Client: The target is TorD, a cytoplasmic chaperone from Enterobacterales, and the site spans helices and neighboring loops, including the end of the chain shown.

Target sequence: MGNSIVESCVIGLQKAIDATGGQTQLAKRISDISNKPVKQQQIWNWLNRNKRVPADKVLIVERASGVSRNTLRPDLYP

Starting minibinder, 70 residues: NPGESESERLLRIFREDVKRIMAHILRRMGKGEDVVESYARKISAANLKEFGKLADLLVRLRRKLAAAEQ

Backbone model:
Amino acid sequence: MGNSIVESCVIGLQKAIDATGGQTQLAKRISDISNKPVKQQQIWNWLNRNKRVPADKVLIVERASGVSRNTLRPDLYP
Amino acid sequence: NPGESESERLLRIFREDVKRIMAHILRRMGKGEDVVESYARKISAANLKEFGKLADLLVRLRRKLAAAEQ
């Protein structure tokens, strides 16, 4: 299977969404960890427009979802 | 670090990851230690907007190195 690096980042984020039970649930967990509101629409935007977790959210998403930083951003991590 | 929130800790750890990976990539590209140190300082001092741009640069450099090694 010839995944592009963009597809791999999308797959990683989708795994984080699935692990938490959905975009709303992921947003809630991230909000709790960061003590800043993150809305479901921001998760949707990461998935559908940016096609990746933003750099400053990578480890927060890992903490929220259990999906590794390497899986979330294979473009950044070897 | 005392007084550091969980989100601050996680960002600090990620910043250290980016510094380490950037240094590795720059060295693999044949850059001198002055260039490596310059980027380490830039990454350490970056606000979130600047950090996002440096992370994007790292992605591009990793692609360039991978292409050159084929």

Consultant: The binder meets that site with helices 1 and 3. All structures and binding effects here are computed, and only experiments could confirm them.

Client: The first step is D17W/V59R. Binder Asp17 in helix 1 forms a salt bridge with target Arg69 and a hydrogen bond to Tyr77, while Val59 in helix 3 touches target Asp75 and Leu76.

Consultant: Predicted binding is far weaker, and no reliable bound arrangement emerges. Losing the aspartate's polar contacts could contribute, but either substitution might be responsible.

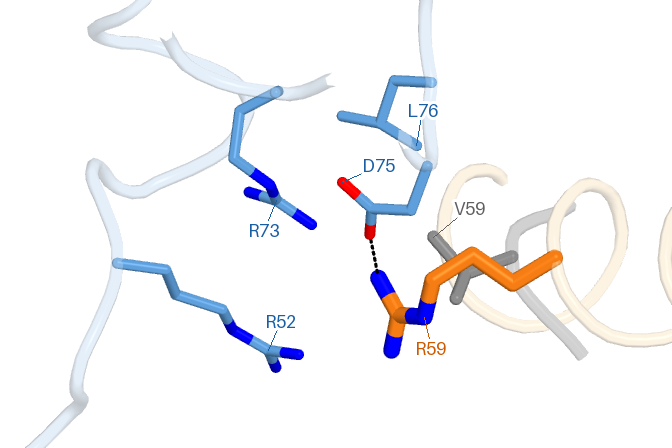
V59R near target Arg52, Arg73, Asp75 and Leu76, with the old side chain gray, the new one orange and target residues blue. The close-ups each come from a single predicted structure, whose polar contacts are dashed; the description keeps to bonds found in a majority of the models.

Client: What about I21K? This helix 1 isoleucine rests against target Tyr77 and Pro78.

Consultant: It is predicted to be very damaging. Lysine keeps Tyr77 but loses Pro78, and binder Phe14 and Leu58 lose target Leu76. This nonpolar patch probably suits a compact, uncharged side chain.

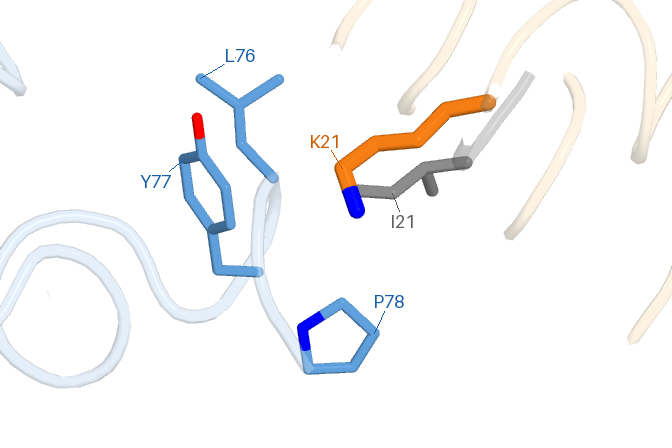
I21K beside target Leu76, Tyr77 and Pro78.

Client: Next is S7K/F14W, in helix 1. Ser7 touches target Ser34, and Phe14 sits among target Ala55, Val58, Leu59, Leu76 and Tyr77.

Consultant: The pair is predicted to bind much worse. Lys7 keeps Ser34 but approaches the like charge of target Lys36. Trp14 hydrogen-bonds to the target's Ala55 backbone and loses Val58. Repulsion, ring bulk or both may be at fault.

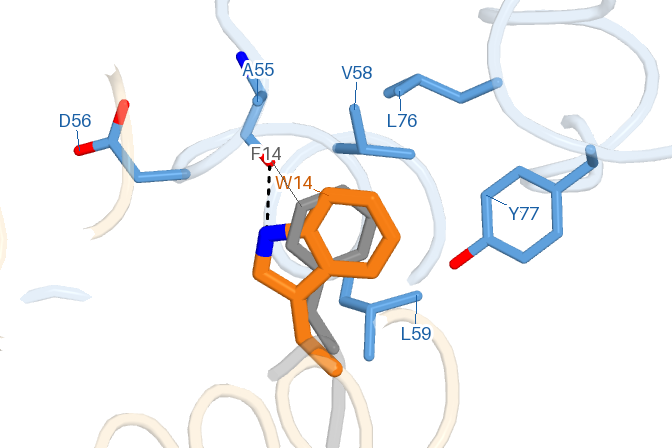
F14W among target Ala55, Val58, Leu59, Leu76 and Tyr77.

Client: And R62Q? From helix 3, Arg62 hydrogen-bonds to the backbone of target Pro74 and Asp75 and lies against Leu76.

Consultant: This is predicted to impair binding. Glutamine trades those contacts for a hydrogen bond to the Leu76 backbone. It probably lacks the reach and multiple donors that let arginine hold this loop.

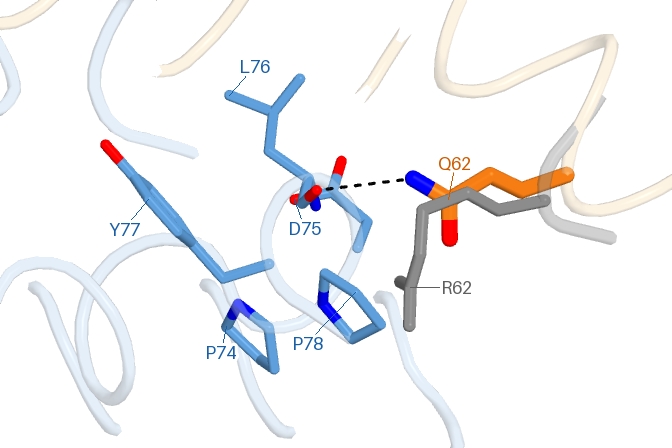
R62Q alongside the target loop from Pro74 to Pro78.

Client: How does S7E/L11F fare? In helix 1, Ser7 meets target Ser34 and Leu11 meets target Asp56.

Consultant: It is predicted to be tolerated, with no clear gain, so the start remains the best design so far. Glu7 adds salt bridges to target Lys36 and Lys57, and Phe11 still touches Asp56. Exposed salt bridges may earn little because water competes for the charges.

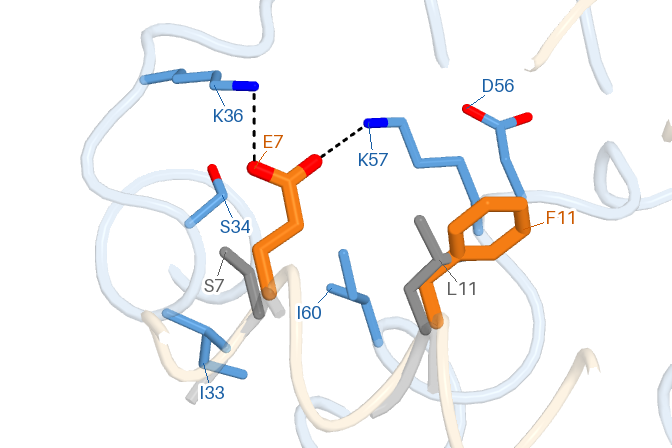
S7E/L11F with target Ser34, Lys36, Asp56, Lys57 and Ile60.

Client: What of E6D, where helix 1 forms a salt bridge with target Arg63?

Consultant: Predicted binding is weaker. Aspartate only grazes target Ile33 and Arg63. The charge is the same, but a side chain one carbon shorter apparently cannot sustain the bridge.

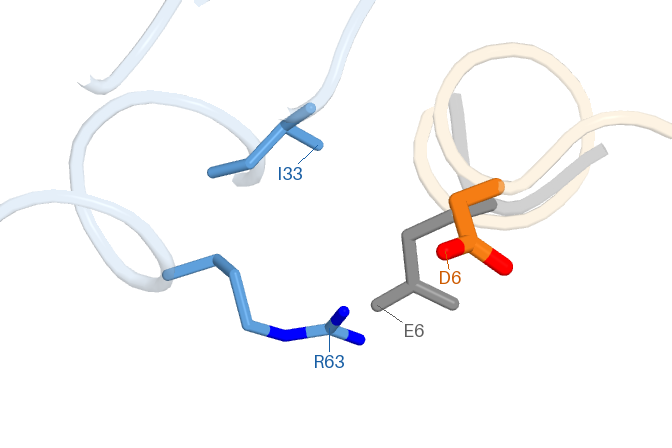
E6D near target Ile33 and Arg63.

Client: Then comes L10Y. Leu10, in helix 1, nestles against target Leu59, Ile60 and Arg63.

Consultant: The variant is predicted to bind worse. Tyrosine retains those neighbors, reaches target Ile33 and hydrogen-bonds to Arg63, so the contacts alone don't explain the loss. A rigid ring may fit less comfortably than leucine.

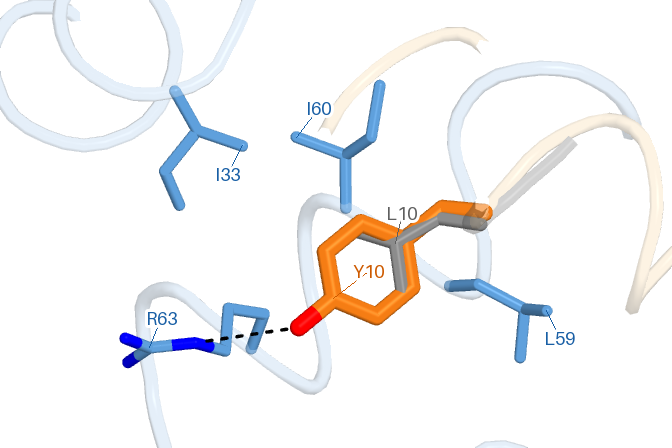
L10Y among target Ile33, Leu59, Ile60 and Arg63.

Client: What happens with V59L/R62E? Both original residues touch target Leu76, with Val59 also against Asp75 and Arg62 bonded to the loop's backbone.

Consultant: Together they are predicted to impair binding severely, and the binder cannot be placed with confidence. Glutamate cannot donate hydrogen bonds to backbone carbonyls as arginine does, which is a plausible cause, though the leucine's share is unknown.

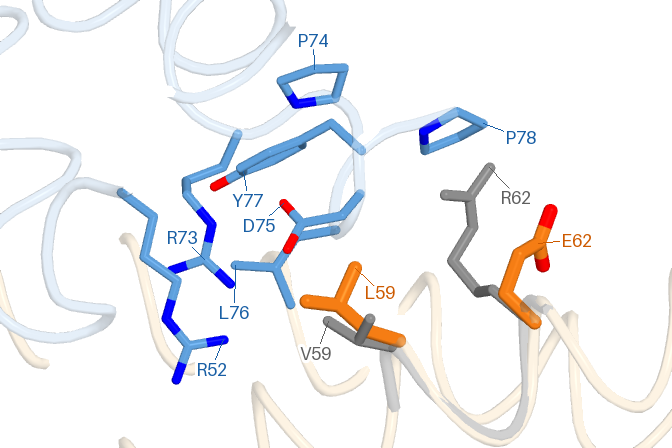
V59L/R62E laid onto the earlier design's pose, near target Arg52 and Arg73 through Pro78.

Client: And I25V/R60A? Neither Ile25 in helix 1 nor Arg60 in helix 3 makes lasting contact with the target.

Consultant: Predicted binding is stronger, and both substitutions carry forward in the best design so far. The new residues don't engage the target either, so contacts offer no explanation. An indirect effect on the binder's helices is possible, but neither substitution can be credited alone.

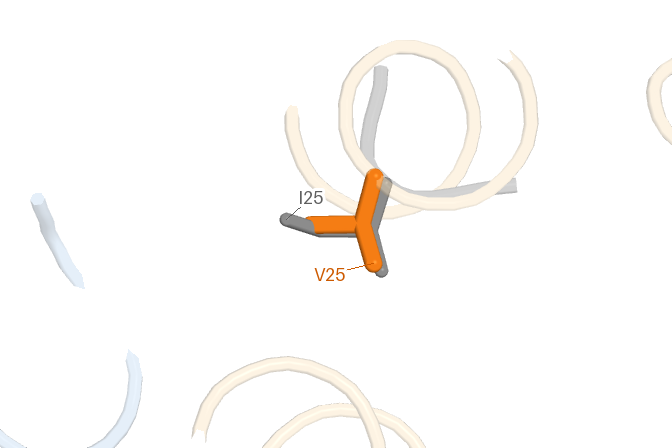
I25V, with no target residue close enough to be drawn.

Client: On that background, what does L10F do to the leucine lying against target Leu59, Ile60 and Arg63?

Consultant: It is predicted to be highly damaging. Phenylalanine keeps those contacts and adds target Ile33, much as tyrosine does, but without the hydrogen bond. Both results suggest that this spot prefers leucine's shape to an aromatic ring.

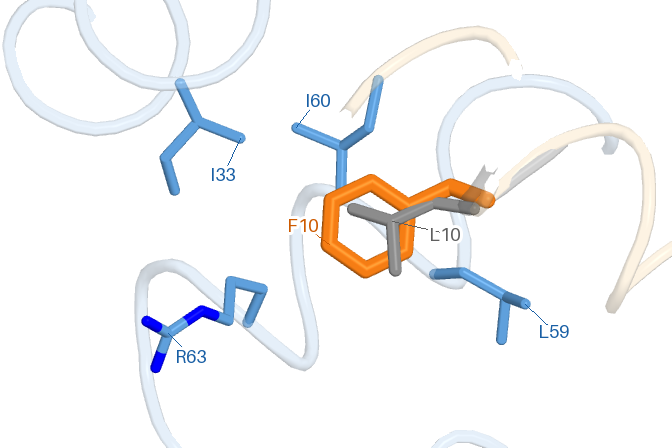
L10F among target Ile33, Leu59, Ile60 and Arg63.

Client: What about R9Q? Arg9 is in helix 1 and has no consistent partner on the target.

Consultant: Predicted binding is essentially unchanged, and the substitution is not kept. Glutamine finds no partner either, which probably explains the indifference.

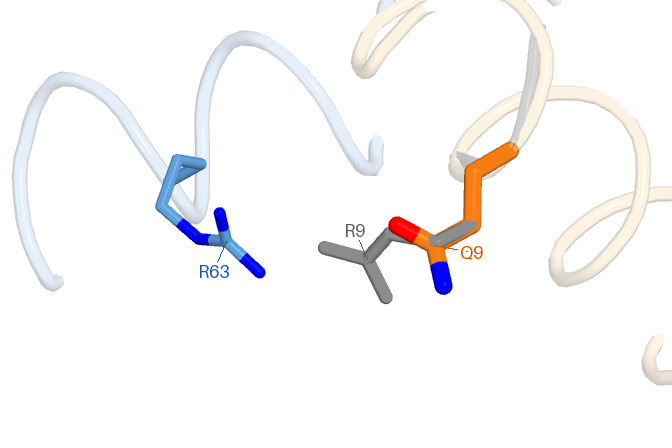
R9Q with target Arg63.

Client: The next step is I21Y, at the binder isoleucine touching target Tyr77 and Pro78.

Consultant: This is predicted to bind far worse. Tyrosine keeps both contacts, but binder Leu58 and Arg62 no longer lie against target Leu76, and Arg62 swaps its backbone bond to Pro74 for one to Leu76. The larger ring seems to disturb helix 3's seating on the loop.

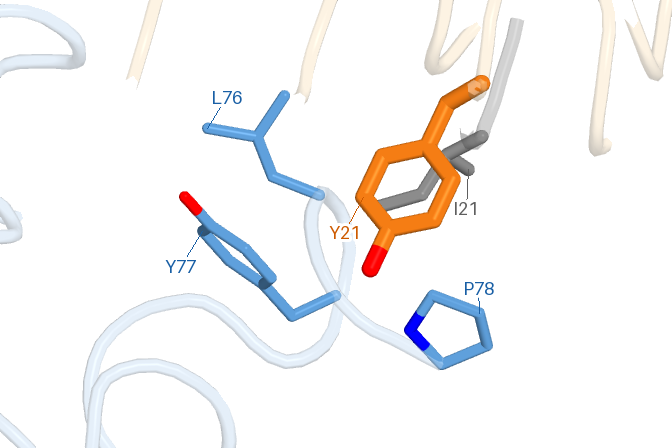
I21Y beside target Leu76, Tyr77 and Pro78.

Client: And I21E/L58K? Ile21 covers target Tyr77 and Pro78, and Leu58 in helix 3 covers target Leu76.

Consultant: Predicted binding is much weaker, with no dependable docking. Placing charges against this nonpolar stretch is probably costly because they must shed water, although the two effects cannot be separated.

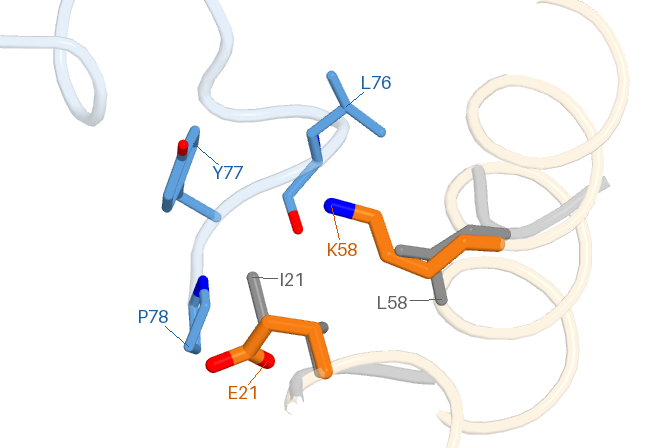
I21E/L58K laid onto the earlier design's pose, by target Leu76, Tyr77 and Pro78.

Client: How about A55E? The binder's Ala55, in helix 3, just brushes the target's Ala55 and Leu76.

Consultant: It is predicted to be damaging. Glutamate forms a salt bridge with target Arg73 and leans on Leu76, but binder Ile21 loses target Pro78. The new bridge may not repay the disturbed packing.

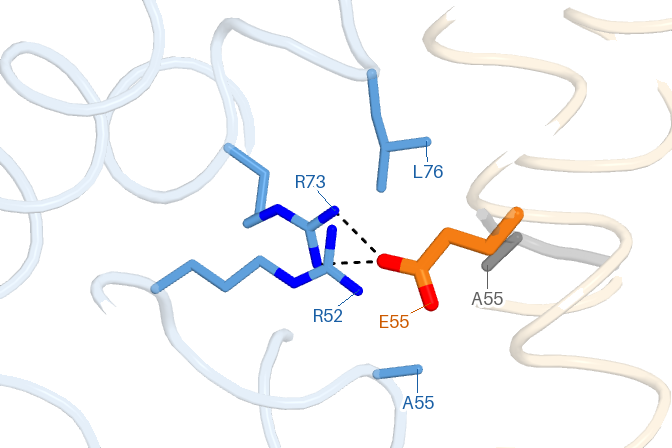
Binder A55E near target Arg52, Ala55, Arg73 and Leu76.

Client: What does R9K do, at the binder arginine with no regular target contact?

Consultant: It is predicted to be neutral, so arginine stays. Lysine also makes no lasting contact, consistent with a position that contributes little to the interface.

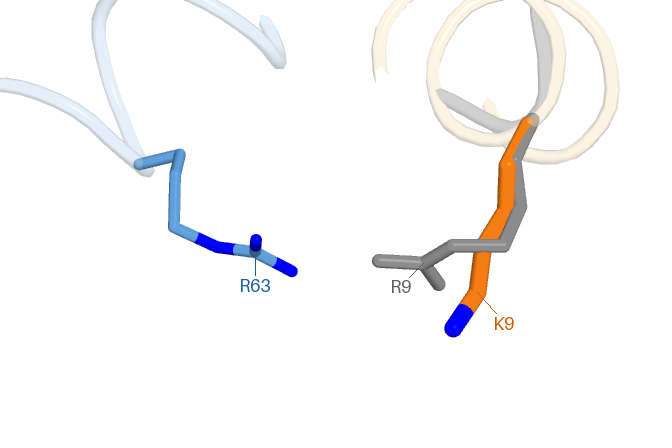
R9K with target Arg63.

Client: Next is F51V. Phe51, in helix 3, only skims target Ala55.

Consultant: This is predicted to improve binding, and it joins I25V/R60A in the best design so far. Valine itself has no steady contact, but the interface shifts. Binder Phe14 and Leu48 gain target Asp56, and binder Ala55 gains target Leu76. Meanwhile binder Ser7, Leu11 and Phe14 lose target Ser34, Asp56 and Val58, respectively. Removing the ring may let helix 3 settle more snugly.

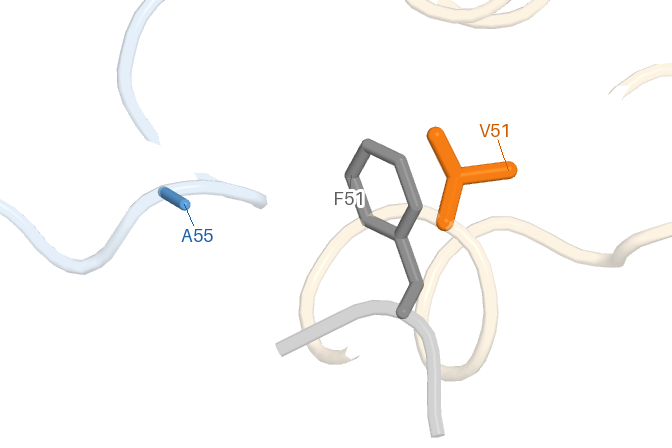
F51V near target Ala55.

Client: And F14R? Binder Phe14 now rests on target Ala55, Asp56 and Leu59.

Consultant: Predicted binding is far weaker. The binder adopts a different pose, with Arg14 near the positive charge of target Arg73. A charged side chain probably cannot replace the ring's central hydrophobic contact.

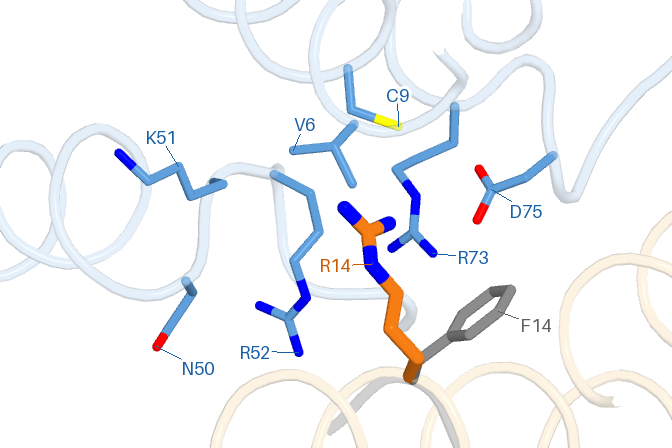
F14R with the old binder laid onto the new pose, near target Asn50, Lys51, Arg52, Arg73 and Asp75.

Client: What about L10E/L58F? Leu10 now touches target Leu59 and Ile60, and Leu58 touches target Leu76.

Consultant: The combination is predicted to bind much worse. Glu10 keeps Leu59 and forms a salt bridge with target Arg63 but loses Ile60, while Phe58 has no stable contact. Binder Ile21 also shifts from target Tyr77 and Pro78 to Leu76. Lost nonpolar packing likely outweighs the new charge pairing, though neither substitution is isolated.

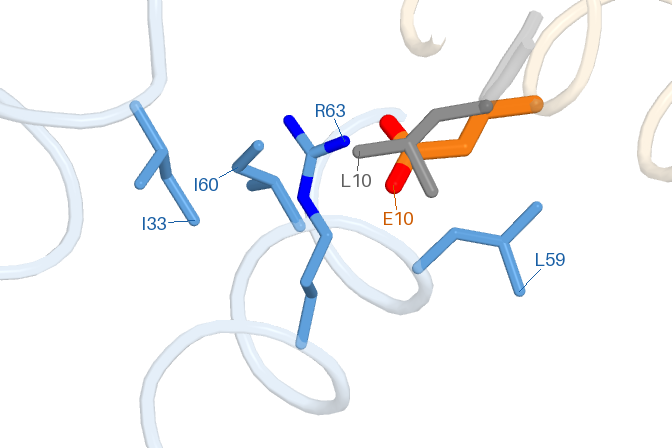
L10E among target Ile33, Leu59, Ile60 and Arg63.

Client: Which design is best overall?

Consultant: The one carrying I25V/F51V/R60A. It is predicted to bind far better than the start, with a confidently modelled interface.

Final sequence: NPGESESERLLRIFREDVKRIMAHVLRRMGKGEDVVESYARKISAANLKEVGKLADLLVALRRKLAAAEQ

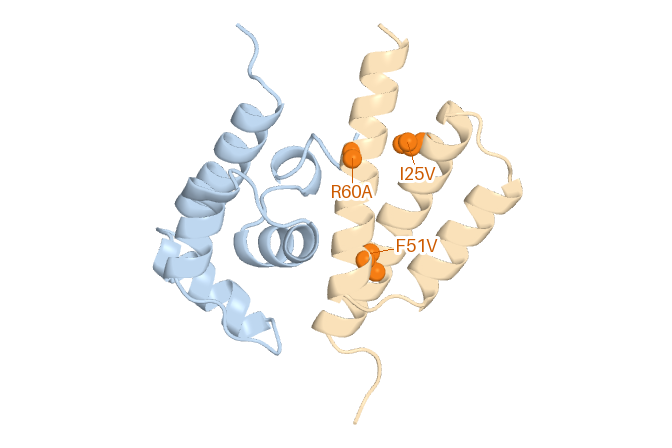
The final complex, with the target pale blue, the binder pale orange and the side chains changed by I25V/F51V/R60A as orange spheres.

Client: So what does this target want from a binder?

Consultant: The predictions favor a closely fitted nonpolar center. On helix 1, Leu10, Ile13 and Phe14 gather around target Leu59, and Ile21 covers target Tyr77 and Pro78. On helix 3, Ala55, Leu58 and Val59 surround target Leu76, while Leu48 meets target Asp56.

Around that center, they favor polar side chains with suitable reach: binder Glu6 for target Arg63, Asp17 for target Arg69 and Tyr77, and Arg62 for the backbone of target Pro74 and Asp75. The evidence for binder Asp17, Leu58 and Val59 is less direct, since they change only in paired substitutions, and Ile13 and Leu48 are never varied.

They disfavor aromatic rings at binder positions 10 and 21, the charged residues tried at 14, 21 and 55, and shorter side chains at 6 and 62. An extra salt bridge is no guarantee of improvement. The predicted gains come from smaller side chains at positions with little or no target contact, with the main interface residues left in place.